Editing a minibinder against DarP

A glutamate stood out at the binding site of the target, the dual-action ribosomal maturation protein DarP from Saccharospirillaceae. Its negative charge sat on a helix between arginines on one side and a stretch of leucine, threonine and valine on the other. All structures and binding changes described here came from computer prediction rather than laboratory measurement.

Target sequence: MARKKKKPEDEIEIEVVSKSELKREMTRLQGIGNRLLELSPEKLKEFPLDETLLSALLESQRLKSHEAKRRQLQYIGRLMRDADEEAIIKALDFQDPGSEVHLQLTVLSERWRKELLEDPEATARFFEAYPDIERQPMRQLIRNAQQEAKQYADSDQNTNTQFKHRRKLFQAIRDEILPSL

Starting binder, 64 residues: MTRAEKLALLKKLMGALLKAEGFTPEEADEIYEFYKIIFLDNGLPFNEPVVRTAVKLAKRELDA

In silico complex, binder last:
């Protein structure tokens, strides 16, 4: 295939822009497909994917042949035209530890956990900021983490990697904050 | 990188960026200690783009 082809510039520019736009869109959609394929099958099942698209992704992960994977990616790219692309990209970005939204979520969750464990008034502020959460389950998680902190503060051992309830509280906070980002 | 090299990168780069944003040395040390724990406990990448984002967030979240 020739790398340099010259045609009448006006006709080539119009047609090349249109063909270039179609190729760019196909490449973009296949790029999103490739990002999804990097996820485990278990994680894929949690994504906002319709059954057809999910099945196509799982099939691609089972294929062995490079050519078969390439053809399946082209099919996935076509399915992406009808997918909820915005929801998919947002979910992908939250999985990426290097993304700003992932860091923002992590920092905010850690800051809230620190406040909830250290400031008696933080629980009221947290529920005010996130009024849709189920309060009793969250209050129980906070109490459990506070009790855990007292238990280890009263002991001579410092086992910071074994704070089970502190970790559970963090995860619950993260899950409640995620939708508002 | 080793853990020590990761922490040295974080301290050096975050310290310089916070100083450039007008934080006092005391403020910068406090912010560094907070983010050190966050980076280590959550498996965040120790690289310049992520550290710059962390400083950006610290600046926005600093209250009056």
């Amino acid at each position: 295939m020739a790398r340099k082809k010259k045609k009448p510039e006006d006709e080539i520019e119009i047609e090349v822009v249109s063909k270039s736009e179609l190729k760019r869109e196909m490449t973009r959609l296949q790029g999103i497909g490739n990002r999804l394929l990097e996820l485990s099958p278990e994680k894929l099942k949690e994504f906002p994917l319709d059954e057809t698209l999910l099945s196509a992704l799982l099939e691609s992960q089972r294929l062995k042949s490079h050519e078969a994977k390439r053809r399946q990616l082209q099919y996935i790219g076509r399915l992406m035209r009808d997918a909820d692309e915005e929801a998919i990209i947002k979910a992908l970005d939250f999985q990426d530890p290097g993304s700003e939204v992932h860091l923002q979520l992590t920092v905010l969750s850690e800051r809230w956990r620190k406040e909830l464990l250290e400031d008696p008034e933080a629980t009221a502020r947290f529920f005010e900021a996130y009024p849709d959460i189920e309060r009793q389950p969250m209050r129980q998680l906070i109490r459990n983490a506070q009790q855990e902190a007292k238990q280890y503060a009263d002991s001579d051992q410092n086992t910071n990697t074994q704070f089970k309830h502190r970790r559970k509280l963090f995860q619950a906070i993260r899950d409640e904050i995620l939708p508002s980002l | 990188m080793t853990r020590a090299e990761k922490l040295a990168l974080l301290k050096k780069l975050m310290g310089a960026l916070l100083k450039a944003e007008g934080f006092t040395p005391e403020e910068a040390d406090e912010i560094y200690e907070f983010y050190k724990i966050i980076f280590l406990d959550n498996g965040l990448p120790f690289n310049e783009p992520v550290v710059r984002t962390a400083v950006k967030l610290a600046k926005r979240e600093l209250d009056a």

That glutamate was Glu110. Below, residues numbered up to 64 belong to the binder, and higher numbers to the target. From the binder's second helix, Phe34, Tyr35, Ile38 and Asn42 lay along target residues Thr106 to Lys114, with Asn42 hydrogen bonding to Glu110. On the third helix, Thr53 and Leu57 rested on Leu103, Lys56 and Arg60 formed salt bridges with Glu100, and Glu61 formed one with Arg111. Each variant was built on and compared with the baseline, the best design up to that point, beginning with this one.

The first variant combined K56R and E61L, and the modelled interaction got weaker. Arg56 kept the salt bridge to target Glu100, but Leu61 only grazed Val107 and Arg111 and had no charge to pair with the arginine. Asn42 also lost its hydrogen bond to Glu110. The missing polar contacts were a plausible cause, and the baseline stayed.

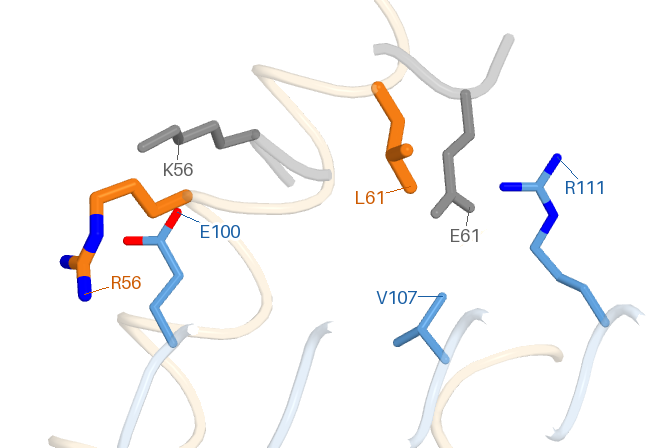
E61L and K56R with target Glu100, Val107 and Arg111, showing old side chains in gray, new ones in orange and target residues in blue. Only one of the repeated predictions is pictured each time, with dashes for its possible hydrogen bonds; the text goes by what most predictions agree on, which may be fewer bonds.

With Y35F and E61F, the design was expected to be a much weaker binder. It could not be placed reliably on the target, so there were no new contacts to read. The edits removed the hydroxyl of Tyr35, which had rested on Val107, and again took away the charge facing Arg111.

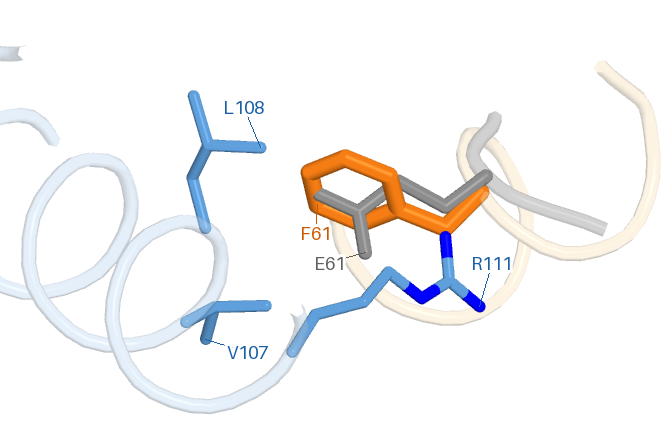
E61F with target Val107, Leu108 and Arg111.

Pairing I38H with D41N on the second helix also left the modelled interaction much weaker, with an uncertain binding position. Asp41 had made no lasting contact, whereas Ile38 had lain against target Val107 and Glu110. Suspicion therefore fell on exchanging a branched hydrocarbon for a polar ring.

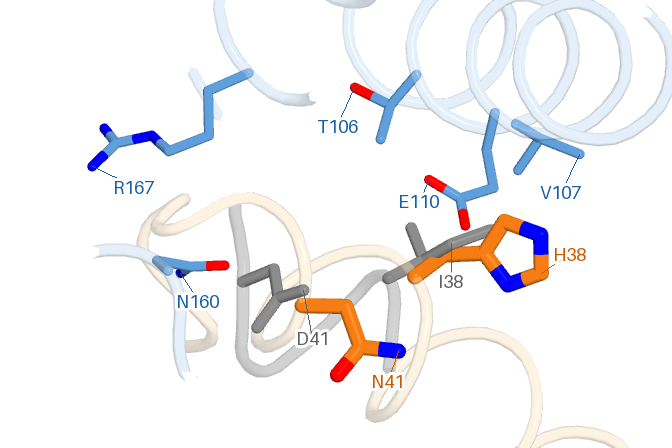
I38H and D41N with target Thr106, Val107, Glu110 and Arg167.

Next came K19R and L57M, and the modelled interaction got stronger. Arg19, on the first helix, stayed clear of the target, as the lysine had. Met57 kept the leucine's contacts with Leu103 and Gln104 and also reached Glu100. The binder shifted, bringing Phe39 against His102, Leu103 and Thr106, while Phe34 left Arg111, Ile38 left Val107 and Asn42 left Thr106. The flexible methionine may have allowed this new seating, though it was not tested alone. Both edits entered the baseline.

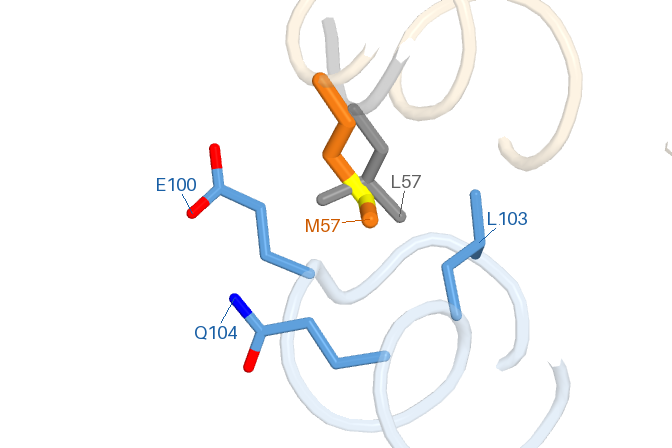
L57M with target Glu100, Leu103 and Gln104, the old binder overlaid on the new pose.

L40A with D41E gave a design expected to be a weaker binder. In the shifted baseline, Asp41 formed salt bridges with target Arg113 and Arg166 and a backbone hydrogen bond to Arg167, but also sat near the like charge of Glu110. Glu41 reproduced all of this, and Ala40 brushed Arg167 as the leucine had. The contacts did not explain the loss.

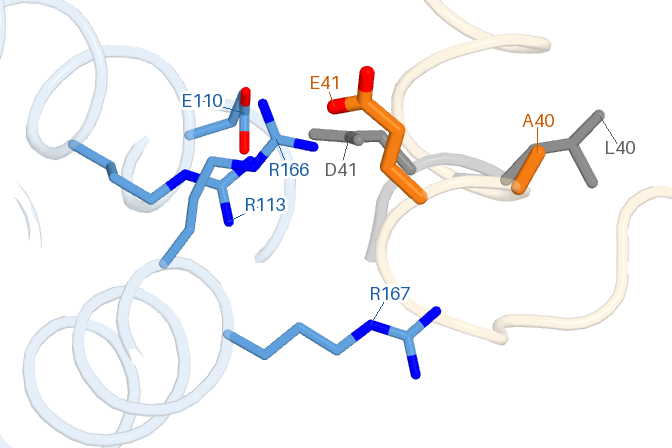
D41E and L40A with target Glu110, Arg113, Arg166 and Arg167.

Under I38K and R60N, the modelled interaction became much weaker. Lys38 touched Val107 and formed a salt bridge with Glu110, but Asn42 lost its hydrogen bond to that glutamate and Asp41 lost its pairing with Arg113. The short, neutral Asn60 also gave up the salt bridge to Glu100. A new charge pair evidently did not make up for what was disturbed.

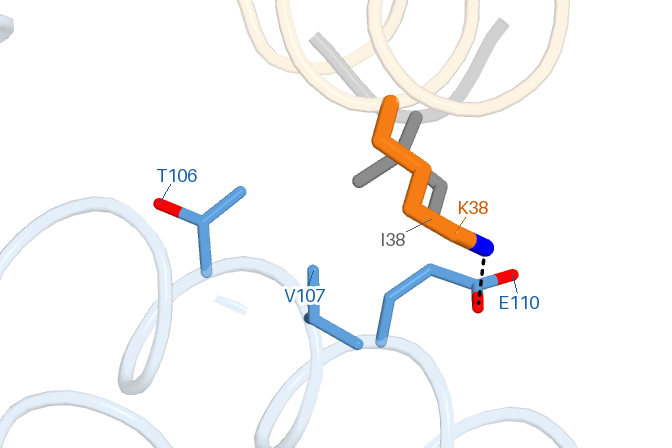
I38K with target Thr106, Val107 and Glu110.

The variant carrying I38G and N42E was expected to be a far weaker binder, and its placement was unreliable. Glycine removed the side chain that had leaned on target Glu110 and tends to loosen helices. Asn42 had hydrogen bonded to Glu110 and Arg113 and touched Phe170, and a glutamate in its place would probably repel Glu110.

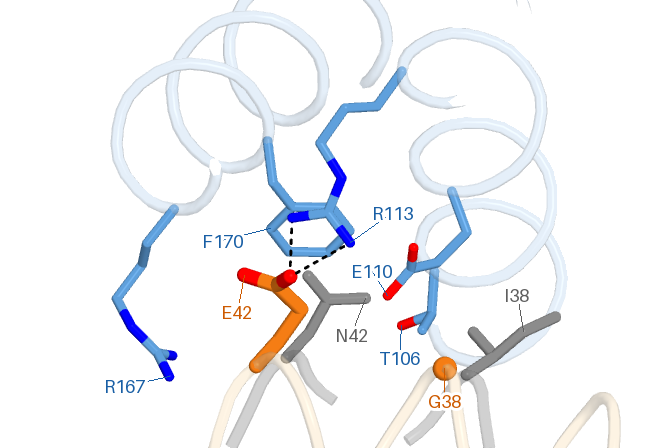
N42E and I38G with target Glu110, Arg113 and Phe170.

A54F and K56D, both on the third helix, weakened the modelled interaction sharply. Neither residue at 56 held a contact. Ala54 had just reached target Leu103, while the much larger Phe54 pressed on Val107, and the binder moved. Phe34 and Ile38 found additional partners, but Phe39 came away from His102, Leu103 and Thr106, suggesting that the new ring had levered it off.

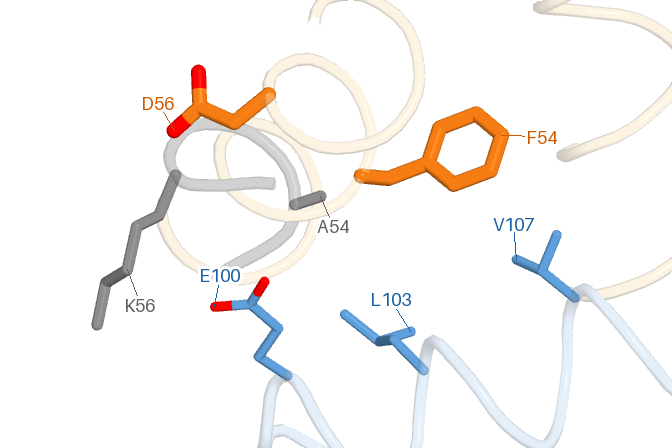
A54F and K56D with target Glu100, Leu103 and Val107.

When I38H was combined with A54L, the design was again expected to be a much weaker binder. No dependable complex emerged. The histidine could have disrupted the packing against target Glu110, the leucine could have crowded the space near Leu103, or both.

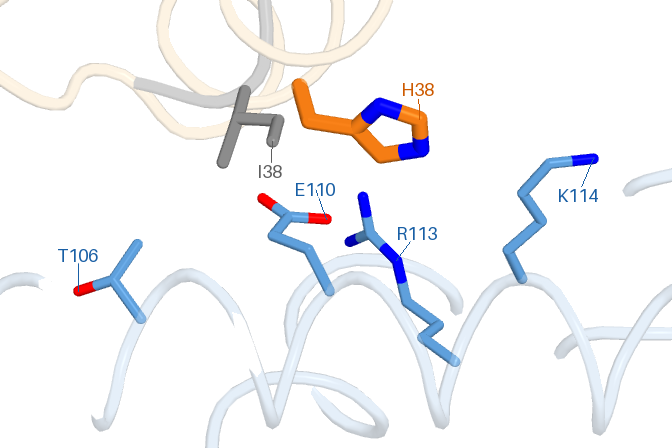
I38H with target Thr106, Glu110, Arg113 and Lys114.

T53K together with A54I made the modelled interaction far weaker, again without a trustworthy placement. Thr53 had hydrogen bonded to the backbone of target Gly98 while nestling against Glu100 and Leu103, a close fit that a long lysine would struggle to copy. Every larger residue tried at 54 had now accompanied a large loss, hinting at limited room.

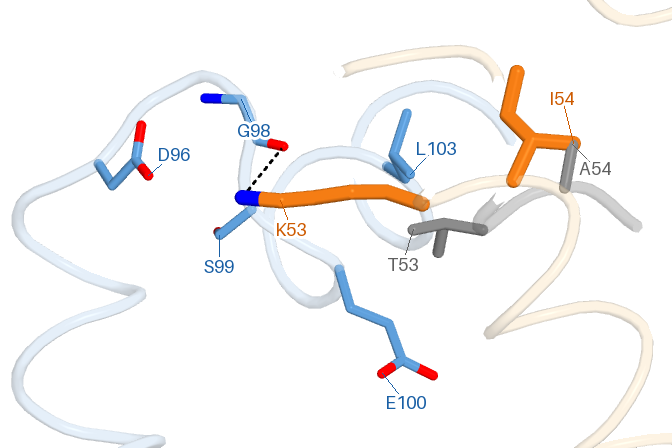
T53K and A54I with target Gly98, Glu100 and Leu103.

The edits F34L and D41E produced what was expected to be a much weaker binder, with no settled position on the target. Glu41 had previously preserved the aspartate's contacts, so removing the Phe34 ring from Val107 may have caused the additional damage.

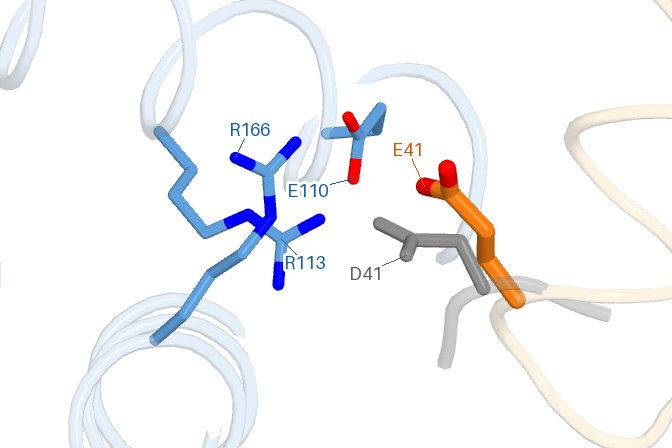
D41E with target Glu110, Arg113 and Arg166, the variant overlaid on the earlier design's pose.

With F39W and D41I, the modelled interaction grew stronger. Trp39 kept target Leu103 and Thr106 and traded His102 for Val107, spreading a larger ring over a mostly nonpolar surface. Ile41 lay against Asn158 and Arg166. It gave up the aspartate's salt bridges and backbone hydrogen bond, and Asn42 lost its bond to Arg113, but the negative charge beside Glu110 was gone too. Better packing and less repulsion could both have contributed. The pair joined K19R and L57M in the baseline.

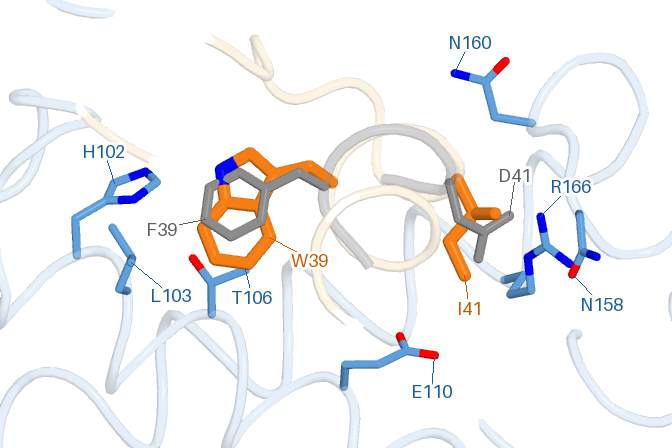
D41I and F39W with target Leu103, Thr106, Glu110, Asn158 and Arg166.

Introducing F34D and L44I weakened the modelled interaction. Ile44, in the loop after the second helix, still met target Phe170, and Thr53 gained contact with Gly98. Asp34, however, lost the phenylalanine's hold on Val107. That seemed the likelier cost, since a short, charged side chain is a poor cover for a valine.

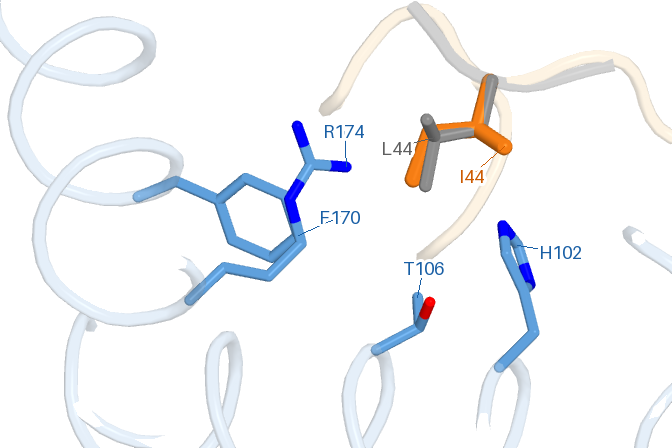
L44I with target Thr106, Phe170 and Arg174.

At the same positions, F34E and L44A were expected to give a much weaker binder. Glu34 did not engage Val107, and this time position 44 lost Phe170 as well. Trp39 also slipped off Val107, and Ile41 off Asn158. The comparison with the previous variant suggested that position 44 needed enough hydrophobic bulk to reach the target's ring.

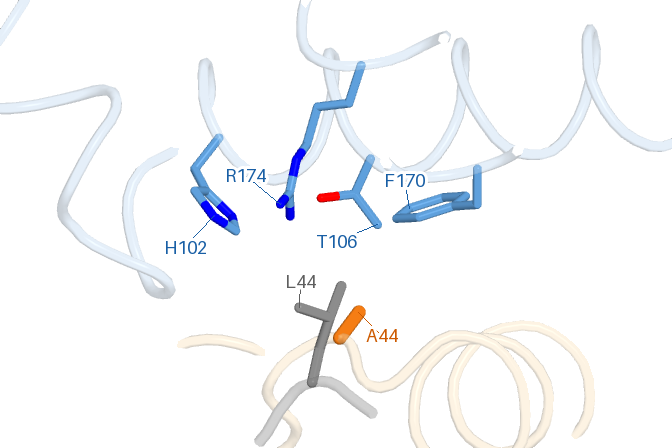
L44A with target Thr106, Phe170 and Arg174.

The modelled interaction got weaker with I41N and R60V. Asn41 only skimmed target Arg166 and Arg167, losing the isoleucine's packing, and Val60 could not maintain the salt bridge to Glu100. Thr53 gained Gly98 while Val50 left Leu103. Either edit could have accounted for the decline.

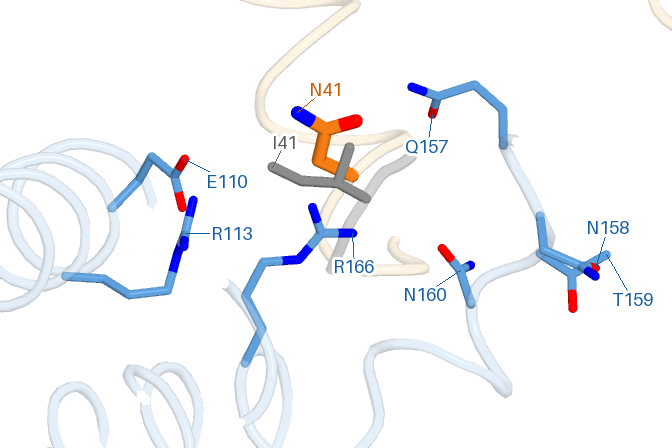
I41N with target Asn158, Asn160 and Arg166.

I41N alongside K56R was likewise expected to make a weaker binder. Position 56 changed little, from a faint touch on target Glu100 to no stable contact, while Asn41 again made only glancing contacts. Since asparagine is also uncharged, this suggested that Ile41 offered useful packing beyond simply removing an acid.

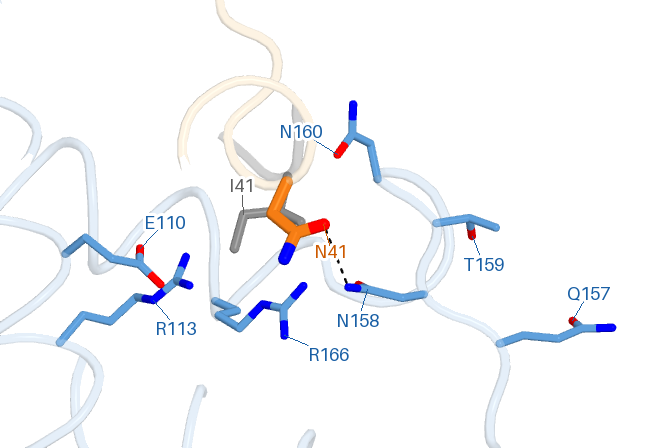
I41N with target Glu110, Asn158, Asn160 and Arg166.

N42M and G43H left the modelled interaction much weaker. Met42 lay against target Arg166, Arg167 and Phe170 but lacked the hydrogen bond to Glu110. His43 met Arg167, where the loop glycine had only brushed Asn160. Tyr35, Ile41 and Pro45 gained contacts, yet Trp39 lost Val107, Ile41 lost Asn158 and Leu44 lost Phe170. The bulkier residues seemed to have displaced more useful interactions, and the baseline stayed.

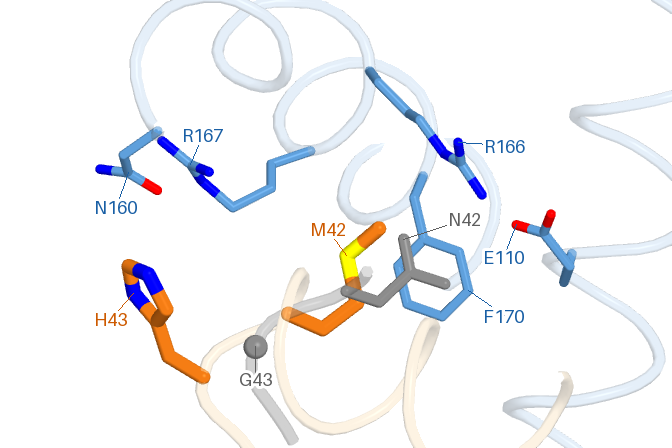
N42M and G43H with target Glu110, Arg166, Arg167 and Phe170.

The best design overall carried K19R, F39W, D41I and L57M. It had a confidently modelled interface and was expected to be a much stronger binder than the starting design.

Final binder: MTRAEKLALLKKLMGALLRAEGFTPEEADEIYEFYKIIWLINGLPFNEPVVRTAVKMAKRELDA

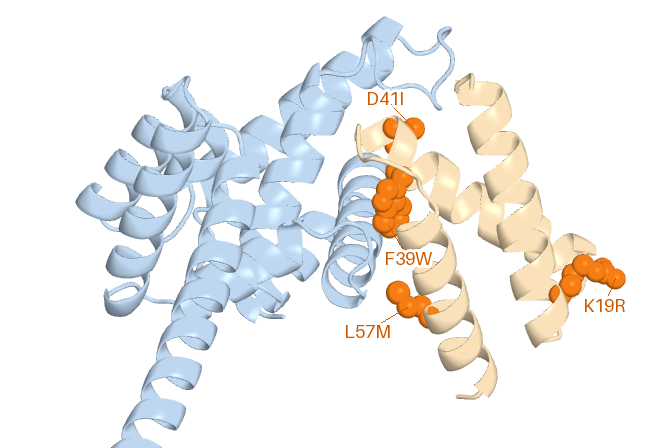
The whole final complex, with the target in pale blue, the binder in pale orange and side chains that differ from the start as orange spheres.

Because edits came in pairs, the lessons for single positions were inferences. The predictions favored hydrophobic cover for the target's Leu103, Thr106 and Val107, supplied by aromatic rings at binder positions 34, 35 and 39 and by Val50 and Met57. They also favored isoleucine at 38 against Glu110, isoleucine at 41 against Asn158 and Arg166, and a leucine-sized side chain at 44 against Phe170. The polar contacts worth keeping were Asn42 to Glu110, Thr53 to the Gly98 backbone and Arg60 to Glu100.

The changes to avoid were added bulk at 54 or at 42 and 43, loss of the ring at 34, a polar residue or glycine at 38, and an acid or asparagine in place of Ile41. In these models, DarP was best served by close nonpolar packing with a few well-placed polar partners, and a new contact was of little use if it came at the expense of that fit.